A phenylalanine exposed on a helix marks the site examined here on large ribosomal subunit protein mL49 from Tuber. Around it lie a proline-bearing loop and the end of a second helix. The binder is a 122-residue nanobody. All structures and effects on binding come from computer modelling, with nothing measured.

Target sequence: MLPTTNCYIVQRKIEPLPYFVHRTENNNFPVYQEYKAGGNKLQTRIRRVEGNLQFLRDQIESALRMEKGQVKISSLAGHVIVKGRRRDEIVRFLSDLGF

Starting nanobody: QVQLQESGGGLVQAGGSLRLSCAASGNISNILLMGWYRQAPGKEREFVAGIYSFGFPEYADSVKGRFTISRDNAKNTVYLQMNSLKPEDTAVYYCAVILVSRGRRREYYYYWGQGTQVTVSS

Modelled complex:
Amino acid sequence: MLPTTNCYIVQRKIEPLPYFVHRTENNNFPVYQEYKAGGNKLQTRIRRVEGNLQFLRDQIESALRMEKGQVKISSLAGHVIVKGRRRDEIVRFLSDLGF
Amino acid sequence: QVQLQESGGGLVQAGGSLRLSCAASGNISNILLMGWYRQAPGKEREFVAGIYSFGFPEYADSVKGRFTISRDNAKNTVYLQMNSLKPEDTAVYYCAVILVSRGRRREYYYYWGQGTQVTVSS
């Protein structure tokens, strides 16, 4: 006899992540490659982040195998700033999480 | 549909260890999280531990330092190593797989195993 498997579907009301990344009005990820004045620093900015930005920072550090200090937070702006040219990786990460 | 096969529960003395496993099969292409919830008699089901698709683990405060979650992506199997067990850990432990839809509105789909009893005697 095969064991019985129970399936339970919960729609829309449970958020397993303590943050949310809002897409732009054009349905694009709010992820922007930036080049700082002076020419020697690249960074990638995630905008429109609501909720626990530290959780998102820690996830990105883990997923992209980054060292501590390479992902920073602007809490007032709701931004997460990632060192380097990482836009494609971050867009894939957010897409895999269903944003 | 998603099918979950749990194993590893049982009776153990306080201070002992158990290892739970849960294998997922079926339509599992968009797994957000695999993990474990538990429900003691007369209580609501509570989160115990989960691991996201990219390997990031999360634990309830009550089990941090005692339980370790791990995942074998090739087998779509999650493991919960439970050490230093206490009588208050006694519960039915449910494997959970959370899938996420894509598109303008994110929807989460929870799939539950049948549950496995863990009993910790003093």

Numbering runs sequentially along each chain and follows no antibody scheme. In the starting model, the binder's CDR2 gathers Tyr52, Phe56 and Glu58 around that phenylalanine, target Phe55, while binder Phe54 reaches between the helices. CDR3 meets the target's C-terminal end and N-terminal stretch. Each step makes one mutation in the current lead, meaning the best binder design so far.

## Step 1: Tyr110Asp

With Tyr110Asp installed, the nanobody is predicted to be an inferior binder. In CDR3, Tyr110 only grazes target Tyr8, Ile9, Val10, Ile14 and Pro16, and the mutant cannot be placed reliably. Those neighbours are largely nonpolar, so a short, charged side chain may suit them less than a ring does. The starting design remains the current lead.

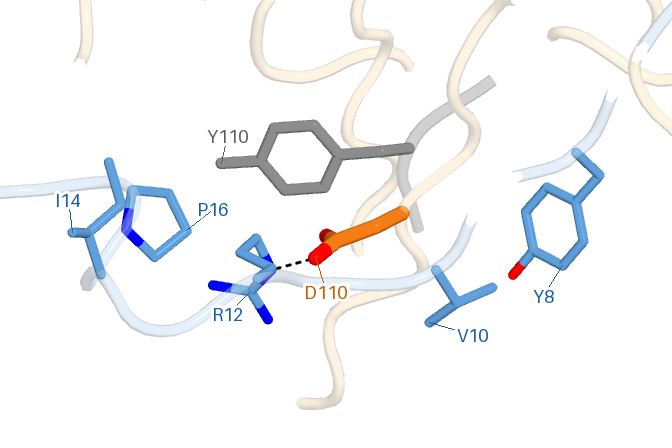
Tyr110Asp near target Tyr8, Val10, Ile14 and Pro16, with the old side chain gray, the new one orange and target residues blue. These views use one predicted model apiece and draw its polar contacts as dashes; a bond that most other predictions lack is treated as absent in the text.

## Step 2: Tyr52Leu

Tyr52Leu in CDR2: likely a poorer binder than the current lead, by prediction. The tyrosine hydrogen-bonds to the backbone of target Pro16 and rests against target Leu17 and Phe55. The mutant has no dependable pose. Leucine is hydrophobic but lacks both the hydroxyl and the flat ring, and either loss could explain the result. Tyr52 stays.

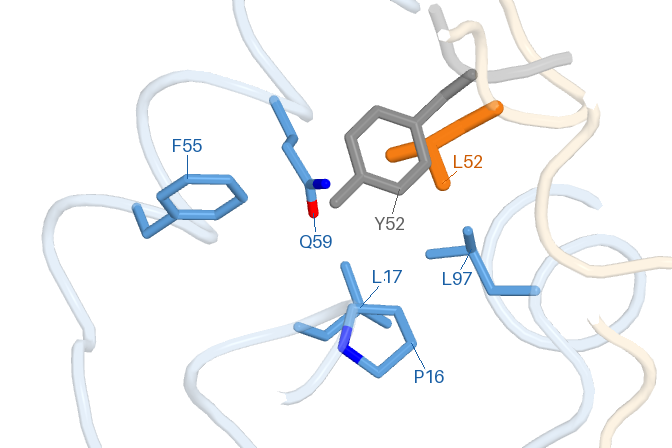
Tyr52Leu beside target Pro16, Leu17 and Phe55.

## Step 3: Glu107Thr

If Glu107Thr is introduced, binding is expected to stay about the same. This CDR3 glutamate merely brushes target Gln11, which suggests there is little to lose by shortening it and removing its charge. The mutant's placement is uncertain, and the mutation is not kept.

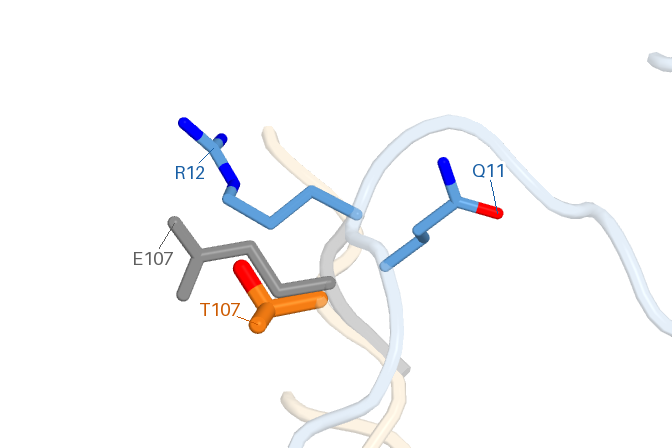
Glu107Thr with target Gln11 and Arg12.

## Step 4: Arg102His

With Arg102His in CDR3, the design is predicted to be an equivalent binder. The arginine forms a salt bridge with target Asp96 and hydrogen-bonds to the backbone and side chain of target Ser95. Histidine, shorter and mostly neutral, is unlikely to reproduce all this, although no trustworthy pose is available to check. These polar contacts may gain little over contact with water. Arg102 is retained.

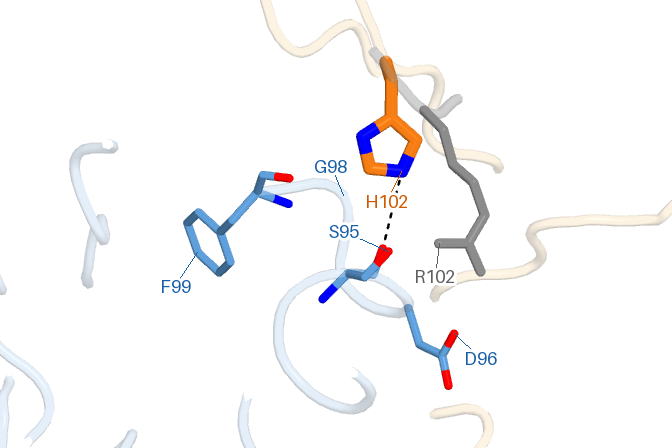
Arg102His near target Ser95, Asp96, Gly98 and Phe99.

## Step 5: Tyr111Asp

Tyr111Asp at the end of CDR3: modelled binding on par with the current lead. The tyrosine lies against target Cys7, whereas the aspartate finds no lasting partner. The pose shifts, and binder Phe56 picks up target Ser62. The cysteine contact appears dispensable, or else the shift compensates for it. The mutation is set aside.

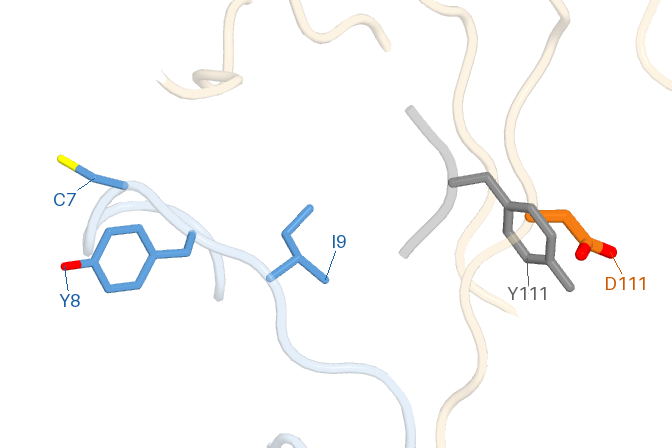
Tyr111Asp alongside target Cys7, Tyr8 and Ile9.

## Step 6: Ser53Tyr

If Ser53Tyr is introduced into CDR2, binding is predicted to improve. The serine has no stable contact with the target, but the tyrosine reaches Asp96 near the end of the target's last helix. Next door, binder Phe54 gives up its contact with target Leu97. The surface added by the larger side chain plausibly outweighs that loss. This design becomes the current lead.

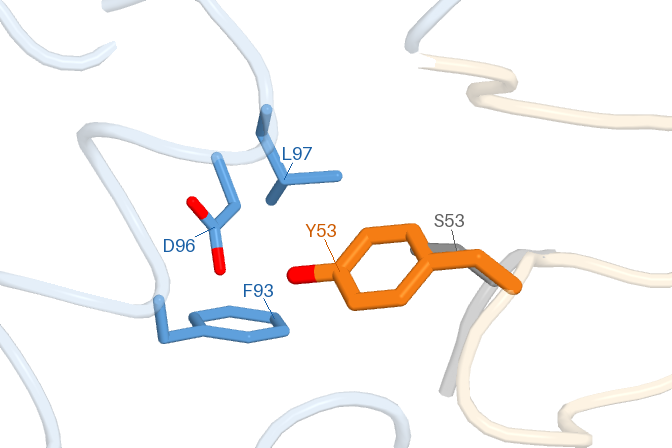
Ser53Tyr with target Phe93, Asp96 and Leu97.

## Step 7: Tyr108Gly

With Tyr108Gly installed, the nanobody is expected to prove a far inferior binder. In the current lead, this CDR3 tyrosine leans on target Glu15 and Pro16 and hydrogen-bonds to the backbone of target Leu97, bridging segments far apart in sequence. The mutant yields no reliable pose. Glycine removes the bridging side chain and may also loosen the loop. Tyr108 stays.

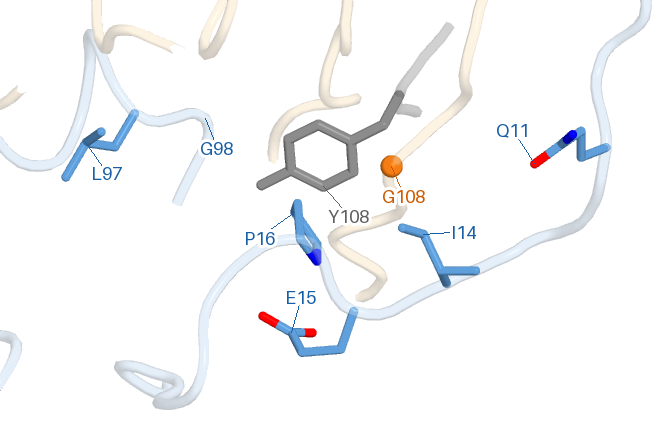
Tyr108Gly among target Glu15, Pro16, Leu97 and Gly98.

## Step 8: Arg105Tyr

Arg105Tyr in CDR3: predicted to bind about as well as the current lead. The arginine sits near target Arg12, a pairing of like charges, while the tyrosine makes no persistent contact. Removing the apparent repulsion brings no clear benefit, perhaps because solvent already screens it. The mutation is not carried forward.

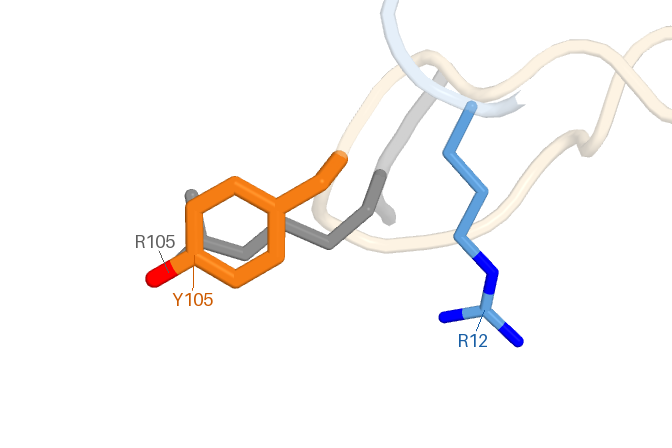
Arg105Tyr and target Arg12.

## Step 9: Glu107Tyr

If Glu107Tyr is introduced, computed binding stays about the same. In the current lead, the glutamate touches target Arg12 and forms a salt bridge with it. Tyrosine instead lies along target Arg12 and Lys13, and binder Arg105 is no longer close to that arginine. Packing may offset the lost charge pair, but the similar result with threonine suggests a tolerant position. Glu107 remains.

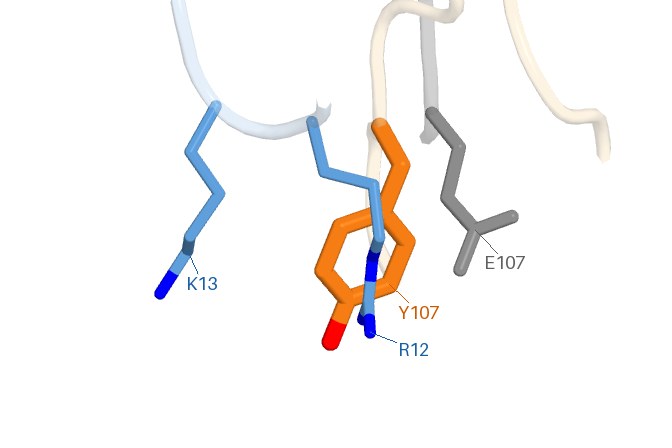
Glu107Tyr beside target Arg12 and Lys13.

## Step 10: Tyr53Phe

With Tyr53Phe in CDR2, the design is modelled as an equivalent binder. Phenylalanine preserves the contact with target Asp96 and also touches target Leu97. Since only the hydroxyl is removed, the earlier gain over serine probably comes from the ring. The current lead keeps Tyr53.

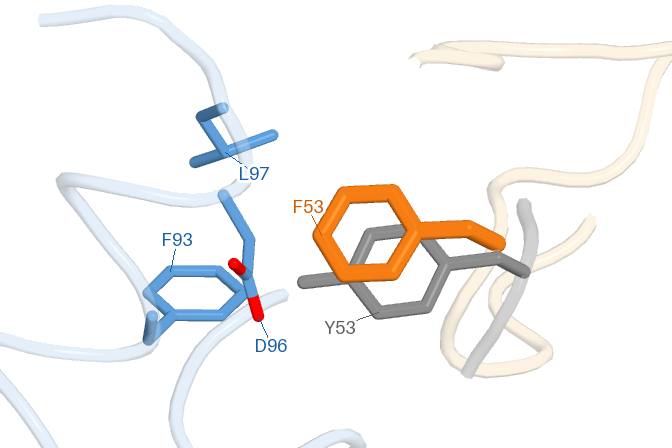
Tyr53Phe near target Phe93, Asp96 and Leu97.

## Step 11: Phe54Leu

Phe54Leu in CDR2: a much poorer predicted binder than the current lead. The phenylalanine spans the target's helices, meeting Gln59 and Ala63 on one and Phe93 on the other. No convincing pose emerges with leucine. Hydrophobic character alone seems insufficient here, and the ring's reach and flat shape may be what fits. The mutation is dropped.

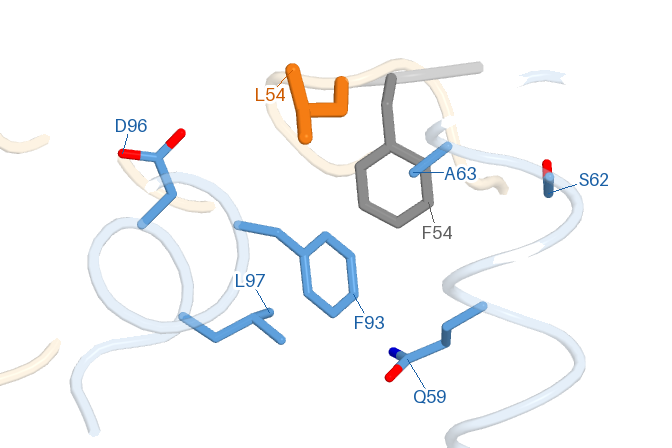
Phe54Leu with target Gln59, Ser62, Ala63 and Phe93.

## Step 12: Ser101Ala

If Ser101Ala is introduced into CDR3, binding is expected to improve. Neither serine nor alanine holds a contact with the target, but nearby residues rearrange. Binder Arg105 leaves target Arg12 to lie against the similarly charged target Arg23, binder Arg104 approaches target Arg12, and binder Arg106 loses its packing and hydrogen bond with target Gly98.

These contacts do not explain the gain, though a change in the loop's preferred shape is possible. Ala101 joins Tyr53 in the current lead.

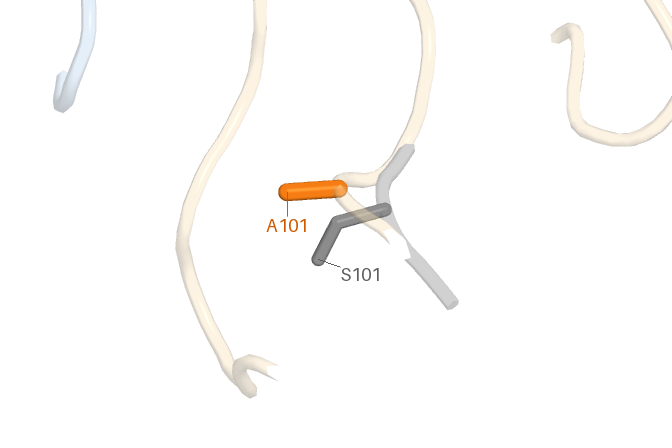
Ser101Ala, with no target residue near enough to draw.

## Step 13: Phe56Gln

With Phe56Gln installed, the nanobody is predicted to be a far weaker binder. This CDR2 ring covers a face of the target helix formed by Phe55, Asp58, Gln59 and Ser62. The mutant cannot be positioned with confidence. Even polar helix residues offer carbon atoms for packing, and a flexible amide probably covers them less well than a broad ring. Phe56 stays.

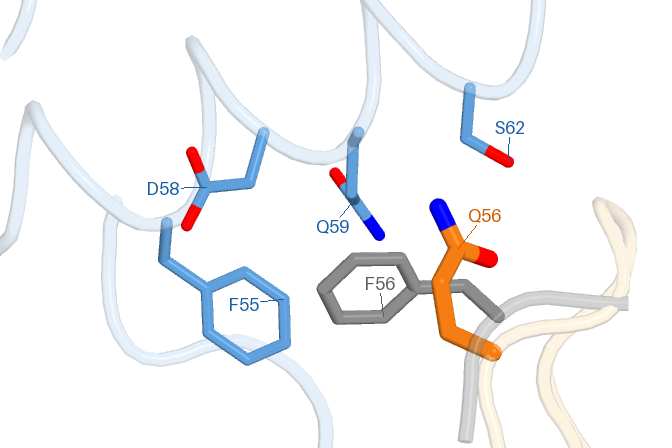
Phe56Gln beside target Phe55, Asp58, Gln59 and Ser62.

## Step 14: Tyr52Ser

Tyr52Ser in CDR2: expected to bind much more poorly than the current lead. The tyrosine still hydrogen-bonds to the backbone of target Pro16 and contacts target Leu17 and Phe55, while the mutant's pose is unresolved. Serine has a hydroxyl but is presumably too short to deliver it. Together with the leucine result, this suggests that neither nonpolar bulk nor a hydroxyl suffices alone. Tyr52 is kept.

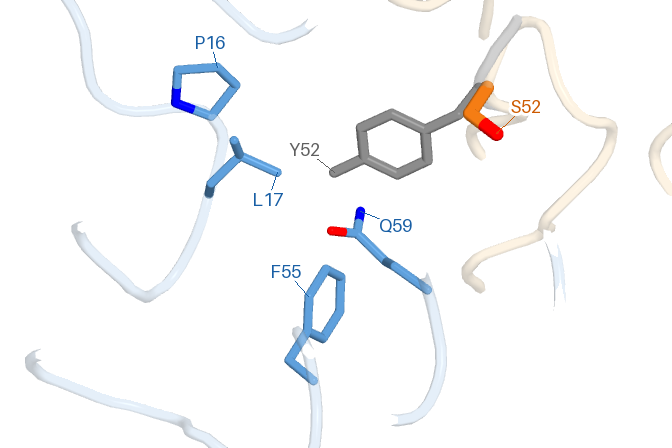
Tyr52Ser, with the variant laid onto the earlier design's pose, near target Pro16, Leu17 and Phe55.

## Step 15: Phe54Leu

If Phe54Leu is introduced again, now alongside Ala101, predicted binding weakens sharply. Here the ring contacts target Gln59, Ser62, Ala63 and Phe93, and leucine once more gives no dependable pose. A large loss in both backgrounds strengthens the inference that this spot favors an aromatic side chain. The current lead is unchanged.

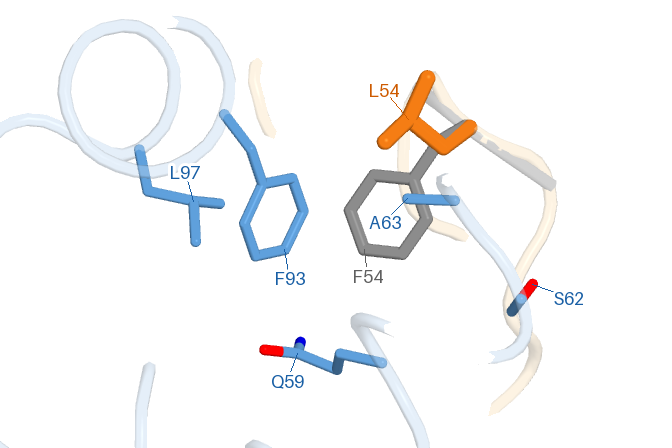
Phe54Leu, with the variant overlaid on the earlier design's pose, near target Gln59, Ser62, Ala63 and Phe93.

## Step 16: Tyr111Lys

With Tyr111Lys in CDR3, the design is computed to be a far inferior binder. The tyrosine now rests on target Tyr8, whereas lysine has no steady partner. Binder Tyr109 also loses target Val10, and binder Arg104 moves away from target Arg12.

Aspartate is tolerated here in step 5, so loss of the ring is an incomplete explanation. Extra positive charge in an arginine-rich loop may matter, or the position may count for more in this background. Tyr111 remains.

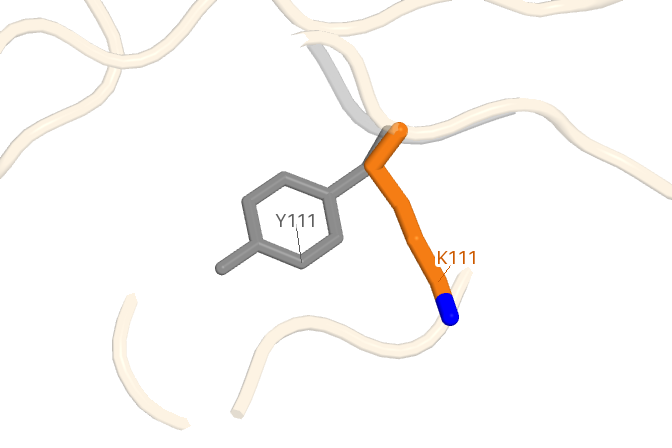
Tyr111Lys, with the old binder laid onto the new pose and no target residue close enough to show.

## Step 17: Glu58Tyr

Glu58Tyr in CDR2: likely a better binder than the current lead, as modelled. Both side chains touch target Phe55, but a ring is plausibly a better partner for it than a carboxylate that prefers water. Farther away, binder Tyr110 trades packing against target Gln11 for a hydrogen bond to the backbone of target Ile14. Binder Tyr109 loses target Val10, and binder Arg104 leaves target Arg12, so the benefit may be partly indirect. Tyr58 enters the current lead.

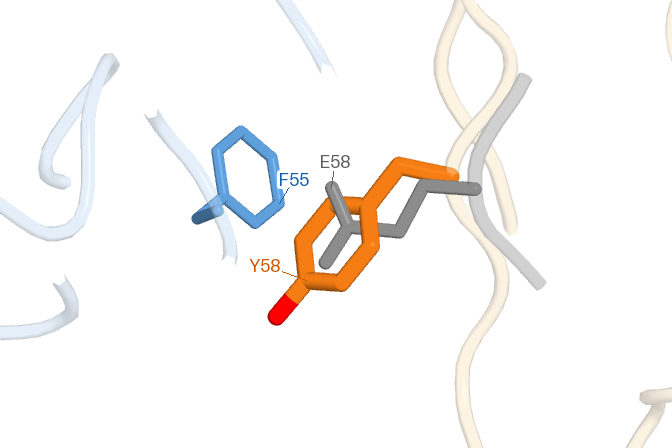
Glu58Tyr next to target Phe55.

## Step 18: Leu33Lys

If Leu33Lys is introduced into CDR1, binding is predicted to weaken greatly. The leucine has no sustained target contact, while lysine forms a salt bridge with target Glu15 in a shifted pose. Binder Tyr37 and Tyr53 gain hydrogen bonds to target Glu15 and Asp96, respectively.

However, binder Leu32 loses target Pro16, and binder Tyr52 gives up its hydrogen bond to that proline's backbone and its contact with target Phe55, picking up target Leu97 instead. The new polar contacts apparently fail to repay this disruption. The mutation is dropped.

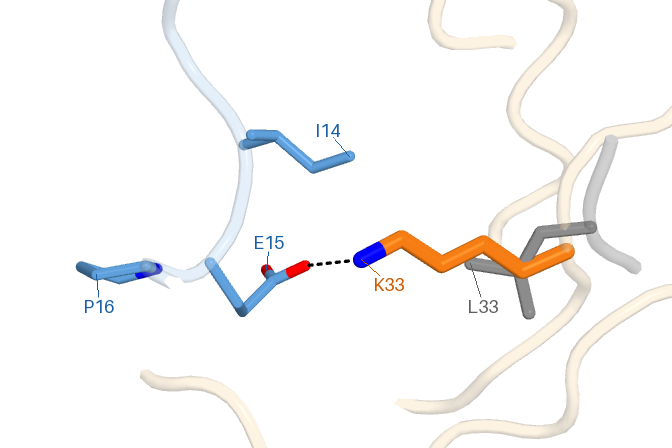
Leu33Lys near target Ile14, Glu15 and Pro16.

## The resulting design

The best design comes from step 17 and carries Ser53Tyr, Glu58Tyr and Ser101Ala. It is predicted to bind far better than the starting nanobody, with moderate confidence in the modelled interface.

Final nanobody: QVQLQESGGGLVQAGGSLRLSCAASGNISNILLMGWYRQAPGKEREFVAGIYYFGFPYYADSVKGRFTISRDNAKNTVYLQMNSLKPEDTAVYYCAVILVARGRRREYYYYWGQGTQVTVSS

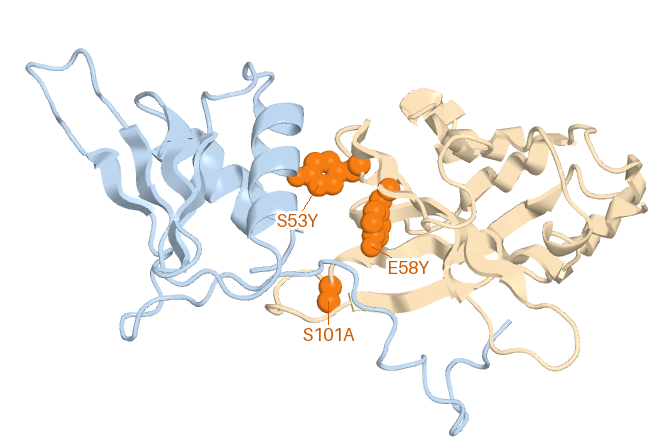
The whole final complex, with the target pale blue, the binder pale orange and side chains that differ from the start as orange spheres.

## What this target wants

The predictions favor an aromatic CDR2 spread over the target's helices. On the binder, that means tyrosine at 52 to reach the backbone of target Pro16, phenylalanine at 54 against target Ala63 and Phe93, and phenylalanine at 56 along the helix bearing target Phe55. Tyrosine or phenylalanine at binder position 53 extends this surface to target Asp96, and tyrosine at 58 is preferred over glutamate beside target Phe55.

In the binder's CDR3, the predictions favor Tyr108 linking target Pro16 and Leu97, and Tyr110 against target Val10 and Ile14. Alanine is preferred to serine at binder position 101, for unclear reasons, while 102, 105 and 107 tolerate the replacements tried.

The changes to avoid in the binder are small, aliphatic or polar substitutes like those tried for the rings at 52, 54, 56, 108 and 110, along with lysine at 33 or 111. Across these models, preserving aromatic packing appears to matter more than adding or keeping a salt bridge.